A tryptophan on one of the target's helices is the most distinctive residue of this site, which mixes leucines and isoleucines with charged and polar side chains. The target is an F-box domain-containing protein from the Brassicaceae, possibly just one domain of it.

Target sequence: MASSSSFYSPTPSTSMPQLMKPEEPRNWAELPPELISSILLRLNSIQILEKAQKVCRSWRRICKDPSMWRRVDMYNDGDLGSMGYDLEIMCRHAVDRSQGGLLEIDLWYFGTDELLNYIADRSSNLKSLRLIMCYPIADEGFVEAVRKLPLLEYLEVTYGAMSGEALKVAGQSCPNLKKLRLNSETNHQFNDEELNDKKALGIAESMPELRHLQLVGNTLTNRGLTAILDGCPHLEHLDLRKCFNVRLEGDLEKRCSERIRELRRPDDSTADHPYGFNIEDLLGPNNYYWDDLSAGYPYGANVYDLSDCSDDYSDEFY

The binder is a 64-residue miniprotein with three helices.

Starting sequence: MTKYEQEYDAYTMLTITSILLEEGYKYLAKDAYDKVKNNYDIEEFSDKTKEYYEKLKKKLEELQ

Computed backbone of the complex, before any changes:
Amino acid sequence: MASSSSFYSPTPSTSMPQLMKPEEPRNWAELPPELISSILLRLNSIQILEKAQKVCRSWRRICKDPSMWRRVDMYNDGDLGSMGYDLEIMCRHAVDRSQGGLLEIDLWYFGTDELLNYIADRSSNLKSLRLIMCYPIADEGFVEAVRKLPLLEYLEVTYGAMSGEALKVAGQSCPNLKKLRLNSETNHQFNDEELNDKKALGIAESMPELRHLQLVGNTLTNRGLTAILDGCPHLEHLDLRKCFNVRLEGDLEKRCSERIRELRRPDDSTADHPYGFNIEDLLGPNNYYWDDLSAGYPYGANVYDLSDCSDDYSDEFY
Amino acid sequence: MTKYEQEYDAYTMLTITSILLEEGYKYLAKDAYDKVKNNYDIEEFSDKTKEYYEKLKKKLEELQ
Repeated sequence: MASSSSFYSPTPSTSMPQLMKPEEPRNWAELPPELISSILLRLNSIQILEKAQKVCRSWRRICKDPSMWRRVDMYNDGDLGSMGYDLEIMCRHAVDRSQGGLLEIDLWYFGTDELLNYIADRSSNLKSLRLIMCYPIADEGFVEAVRKLPLLEYLEVTYGAMSGEALKVAGQSCPNLKKLRLNSETNHQFNDEELNDKKALGIAESMPELRHLQLVGNTLTNRGLTAILDGCPHLEHLDLRKCFNVRLEGDLEKRCSERIRELRRPDDSTADHPYGFNIEDLLGPNNYYWDDLSAGYPYGANVYDLSDCSDDYSDEFY
Repeated sequence: MTKYEQEYDAYTMLTITSILLEEGYKYLAKDAYDKVKNNYDIEEFSDKTKEYYEKLKKKLEELQ
């Protein structure tokens, strides 16, 4: 019989006591998930896909959660030829991660008919669509898309070429529209006064629930404005800056000033209405509120899944 | 790597630094800040980014 020593395996007791207060994490993966989600919700979609999801596996997992992608913001400087990443591919990926839960999307410069309809096919609950300087989008692609978005409450088309008929289809397809921003350059006036009011008539005939209307640089006349006031009885905010065919005089002036709580007049300053890239708009606690008339407030934080497109980063950053 | 891409990335890391400082995670805030300092030429960036970088530098120095 072998004498077996009962082996007490005393833990080697020379483990040094922690000399520091270890409560503050020294490892990116140890951050509370709620904080990670809060950080991610303050970033736009490009920042998440290019940097934040690559911090570590924990961050990547959270970035894959569909609830993270209820709002997609593709804000960029528009210099598409010099970028090292493909914004369309990134946008499609963000939409896929939303798993049909996308509520808000902002496209800056790179939007196309094909991308818009990819979004519309997968995002029937969309509440907010903003198309900023997306020149490739035409009436036909726009009309096809809005027919798939019946819950839309907020629409922006800035410097796009949407016709009055396309806007009428949008209003008919989206009965809950409350906000419209339709900004254009004033250089496209027609000699025929009837043509100048086509967009205003499309709005007036199809968007009775509008509460906020921005028409910076529109060619509408007093007839078009009268039609809007008749067709949009709930209008509370009206921005007519650079609408140089409008004359707010007499009964029309009185009607506007009595019905509209926030009125911006044709000659009012546009200094607070920039559509250029501004690095401050990307980041910080104020990123959620950079548009005075936008419904672009991000939804609350939720746990996020990991991304397939991300590299496996260790707990070491990068 | 364009200047736009570099500034975009750096500003993202500065925002993360700022949020971590607000929440009291000083070590990881410093780590995020040092990654900006070590990997980018801040003097090539816009005045707004340089101002933000210097603001965060001052905050980190106050915690040492």

Every structure and outcome here is computed, so treat each effect on binding as a plausible prediction that nobody has measured. Each design mutates the incumbent, the best design so far, and its mutations carry forward only if it takes the incumbent's place.

## Design 1

What happens with M13->V in binder helix 1 and K35->I in helix 2?

Result: The modelled interface deteriorates. Binder M13 and K35 both reach target F317, and K35 also meets Y318. The shorter, branched replacements hold no lasting contact, which suggests that reach matters in this pose.

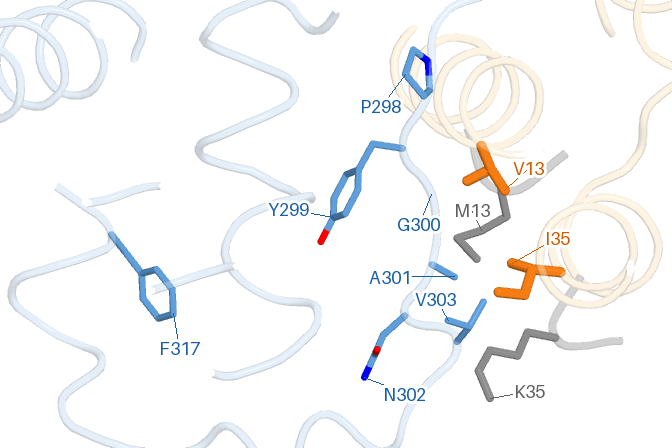
M13->V and K35->I with target F317 and P298 to V303, old side chains in gray, new ones in orange and target residues in blue. In every panel, a dashed line is a polar contact in that particular model; the description keeps to bonds found in a majority of the models.

## Design 2

How does helix 1 respond to Y11->F and T12->S?

Result: The pair makes the modelled interface deteriorate. Binder F11 keeps target L283 and exchanges I279 for L282. S12 preserves the hydrogen bond to target Q47 but loses threonine's packing against Q47 and K51, so the missing methyl group may be part of the cost.

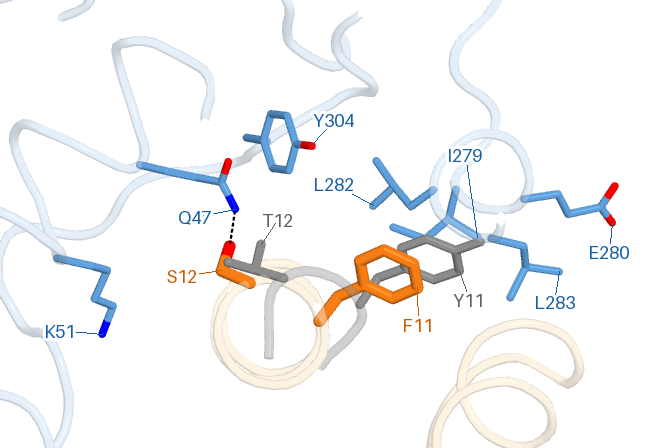
Y11->F and T12->S with target Q47, K51, I279, L282 and L283.

## Design 3

What would you expect from Y4->M in helix 1 and K26->A in helix 2?

Result: The modelled interface holds about level, and the incumbent stays. Binder position 4 moves from target D77 and M83 to S82. Position 26 bonds to target E24 through its backbone, something alanine can do as well as lysine.

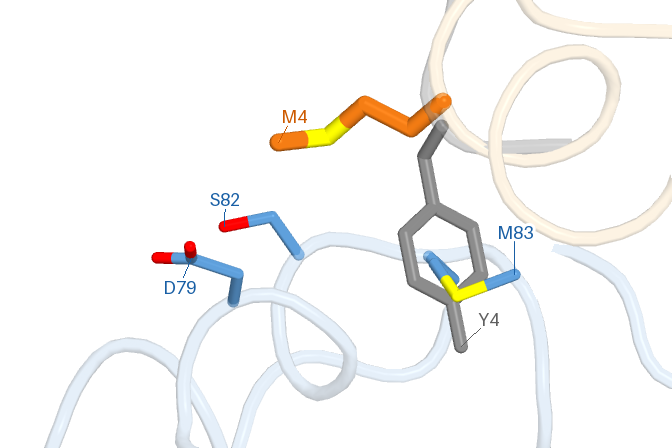
Y4->M with target D79, S82 and M83, the old binder overlaid on the new pose.

## Design 4

Suppose helix 1 takes E5->F and Y8->V: what follows?

Result: The modelled interface deteriorates, and the binder adopts a different pose. Binder Y8 hydrogen-bonds to target N44 and the Y75 backbone while lying against I46, Q47, F277 and L282; the small valine meets only L43 and Q47. Position 5 leaves target G84 and Y85 for W28, L43 and W59, a hydrophobic patch that may draw the new ring in.

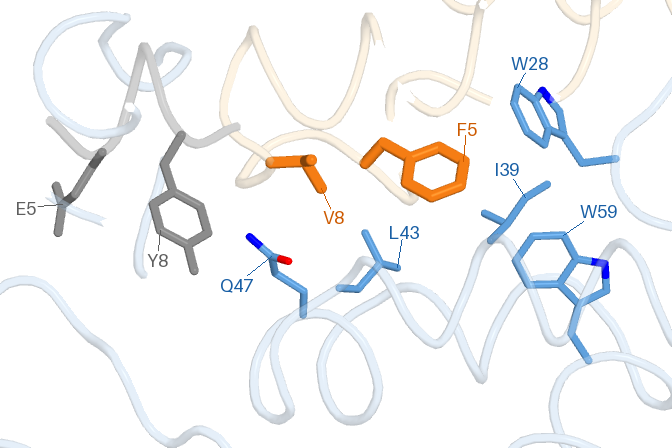
E5->F and Y8->V with target W28, L43, Q47 and W59, the old binder overlaid on the new pose.

## Design 5

What about Y8->F in helix 1 with K26->Y in helix 2?

Result: The modelled interface improves, making this the incumbent. Binder F8 gives up tyrosine's hydrogen bonds but stays against target I46 and Q47 and adds E50, hinting that the ring matters more than its hydroxyl. Y26 keeps the backbone bond to target E24, and binder Y4 gains a hydrogen bond to target D77. Either mutation could be responsible.

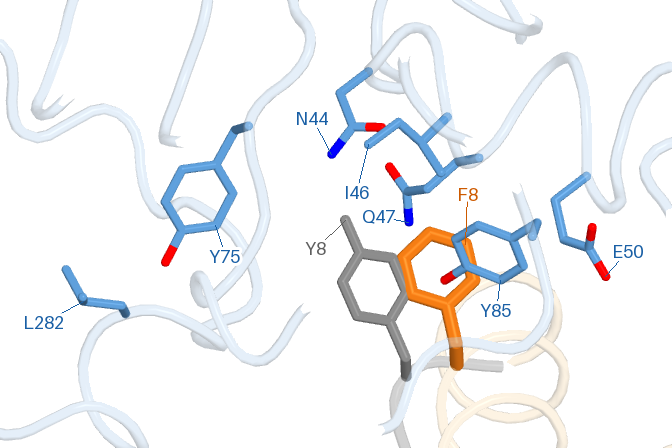
Y8->F with target N44, I46, Q47, E50 and Y75.

## Design 6

Which way do E22->D in helix 1 and K48->L in helix 3 take us?

Result: With these, the modelled interface deteriorates. Binder E22 forms a salt bridge with target R42 that aspartate loses, probably because it is a carbon shorter. Leucine at 48 also drops lysine's contact with target L283.

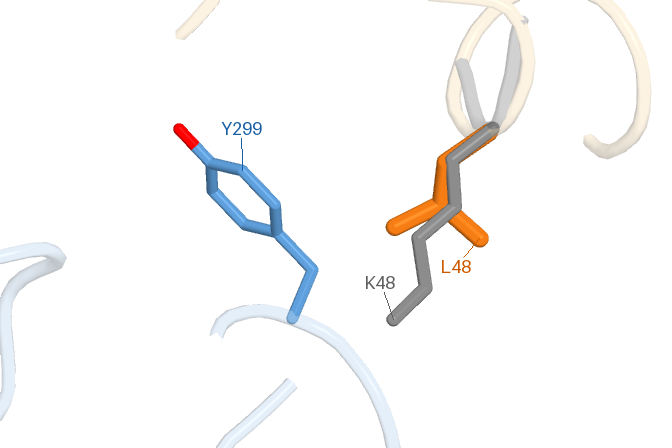
K48->L with target Y299, the old binder overlaid on the new pose.

## Design 7

What comes of Y25->K, in the loop after helix 1, and K35->D in helix 2?

Result: The modelled interface deteriorates sharply. Binder Y25 nestles among target P25, L31 and L35, whereas lysine only grazes L35; a charge plausibly suits this nonpolar patch poorly. Position 35 loses target F317, and binder Y4 and E5 lose their hydrogen bonds as the pose shifts.

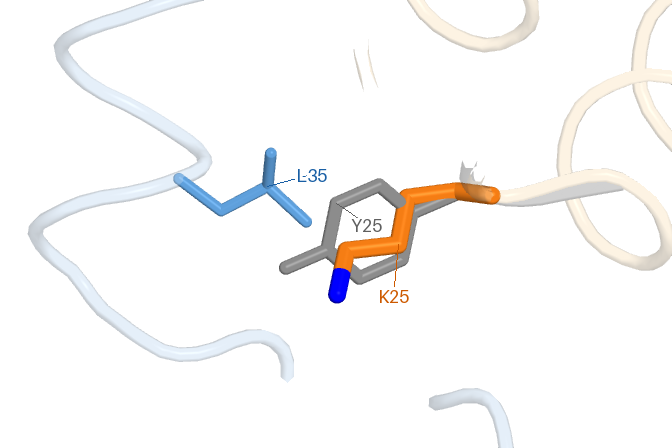
Y25->K with target L35, the old binder overlaid on the new pose.

## Design 8

How do Y4->F in helix 1 and Y27->S in helix 2 fare?

Result: The modelled interface deteriorates by a wide margin. Lacking a hydroxyl, binder F4 touches target D77 without hydrogen-bonding to it, and trades S82 and M83 for Y85. S27 retains the backbone bond to target E24 but has no ring to lay along E24 and R26. Both losses may count.

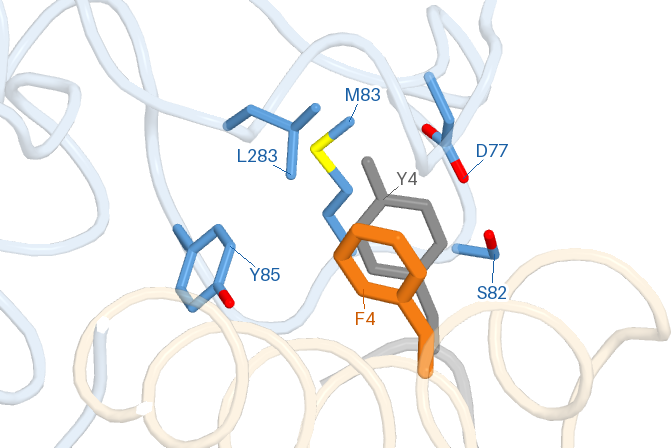
Y4->F with target D77, S82, M83 and Y85.

## Design 9

What is your guess for E5->Q in helix 1 and A32->G in helix 2?

Result: The modelled interface improves, and both mutations carry forward. Their own contacts do not explain why: binder Q5 leaves target G84 and Y85 and just brushes Y304, while G32 scarcely reaches alanine's partner, target W28. The shifted pose may seat helix 1 better, since binder M13, I16 and L20 gain contacts with target W28, I39 and L31, respectively.

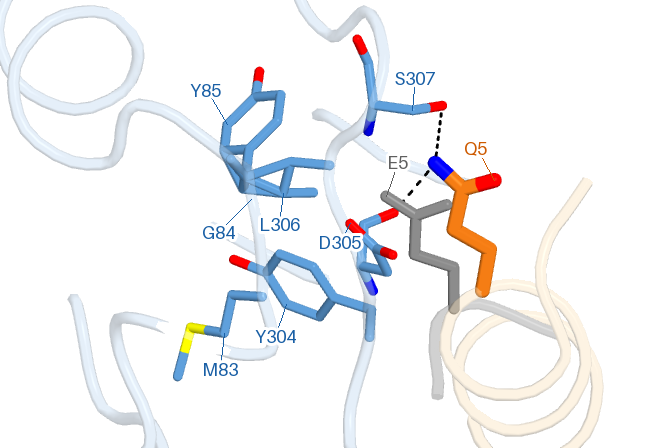
E5->Q with target G84, Y85 and Y304.

## Design 10

What do T2->D, near the binder's N terminus, and Y52->L in helix 3 do?

Result: Here the modelled interface deteriorates. Neither original residue engages the target consistently, nor does L52, and D2 merely skims target S82. The contacts offer no clear reason.

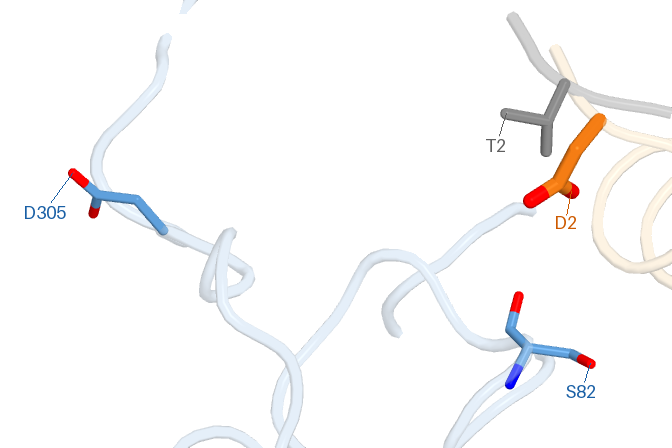
T2->D with target S82 and D305.

## Design 11

Where do Y4->W and E23->Y, both in helix 1, lead?

Result: The modelled interface is essentially unchanged, so neither is kept. Binder W4 adds target D77, S82 and Y85 to tyrosine's contact with M83, hydrogen-bonding to D77. Y23 gains target I39 and hydrogen bonds to S38 and R42, but forfeits glutamate's salt bridge with R42. Gains and losses may cancel.

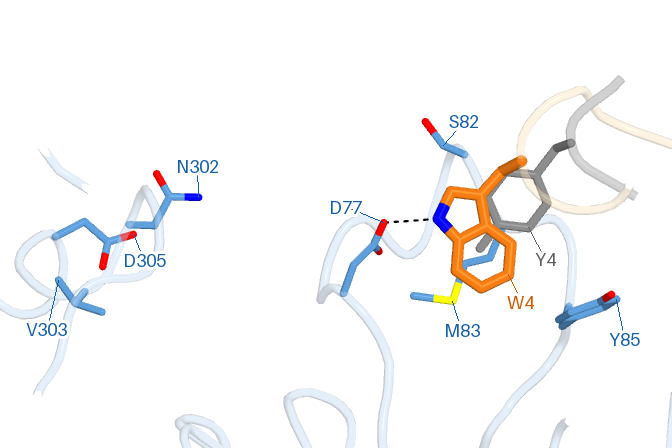
Y4->W with target D77, S82, M83 and Y85.

## Design 12

And if we take L28->A in helix 2 with D47->Y in helix 3?

Result: We have a new incumbent, as the modelled interface improves. Binder A28 sheds leucine's packing with target P25, N27, W28 and L31 yet keeps the backbone bond to W28. Position 47 has no persistent target partner before or after. A smaller side chain may let helix 2 settle, as binder Y27 gains target E24 and binder D31 gains target N27, though Y47 could contribute indirectly.

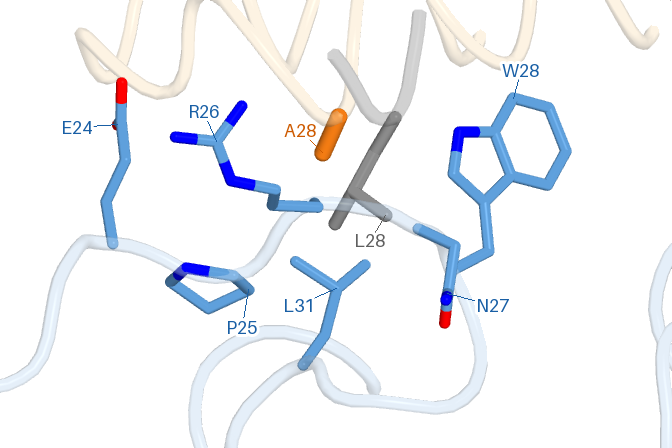
Binder L28->A with target E24 to W28 and L31.

## Design 13

What should we predict for M13->I in helix 1 with Y52->L in helix 3?

Result: The modelled interface stays much the same, and the incumbent stands. Binder I13 touches target W28 and K51 as methionine does, so either hydrophobic residue seems to serve in this pose. Position 52 remains uninvolved, and binder D9 gains a salt bridge to target K51.

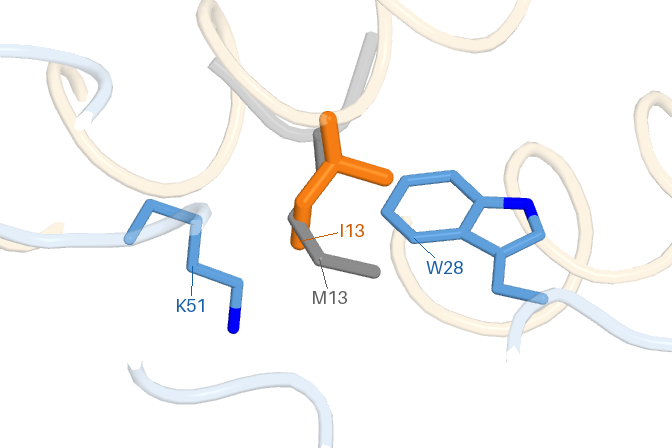
M13->I with target W28 and K51.

## Design 14

How do E7->Y in helix 1 and Y27->F in helix 2 turn out?

Result: The modelled interface deteriorates severely. Binder F27 still lies against target E24 and R26, while Y7 makes glancing contact with target K51, Y297 and P298 where glutamate has no regular partner. These small changes do not account for so large a drop.

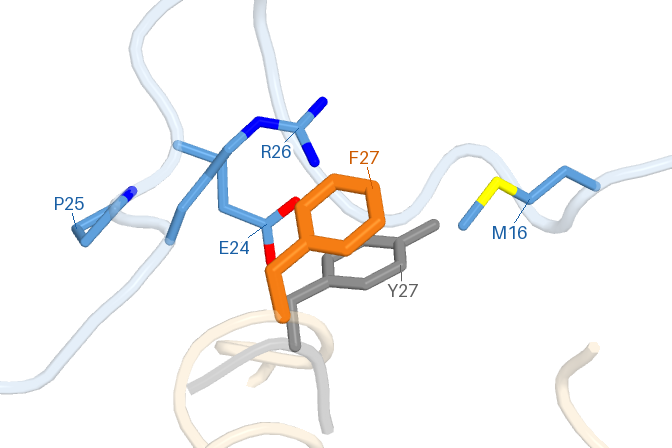
Y27->F with target M16, E24, P25 and R26.

## What this target wants

Design 12 is the best overall, with a confidently predicted interface that improves greatly on the start. It carries E5->Q, Y8->F, K26->Y, L28->A, A32->G and D47->Y.

Final sequence: MTKYQQEFDAYTMLTITSILLEEGYYYAAKDGYDKVKNNYDIEEFSYKTKEYYEKLKKKLEELQ

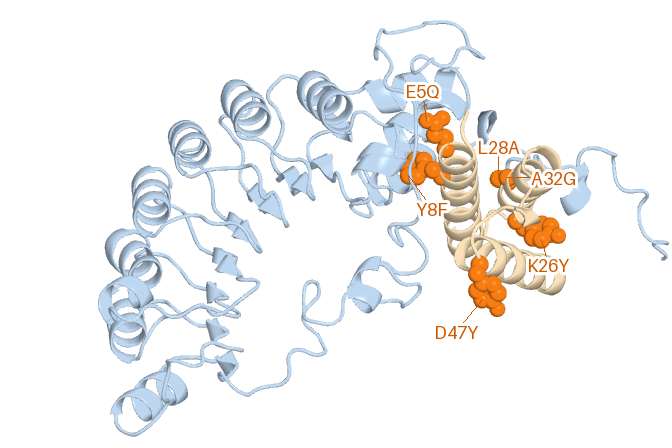
The final complex, with the target in pale blue, the binder in pale orange and side chains that differ from the start as orange spheres.

The predictions favor a hydrophobic face on helix 1, where binder M13, I16, I19 and L20 cover target W28, L31, I39, L43 and W59, and F8 lays a ring against target I46 and Q47. Polar contacts border it: binder Y4 hydrogen-bonds to target D77 and T12 to target Q47, while the long acidic side chains of binder E22 and E23 pair with target R42.

Beyond that helix, they favor tyrosines at binder 25, against target P25 and L35, and at 27, against target E24 and R26. Small residues fit at binder 28 and 32, near target W28.

Because the mutations come in pairs, what to avoid is an inference. The predictions lean against shrinking binder positions 8, 12 or 22, putting a charge at 25, and replacing the tyrosine at 27.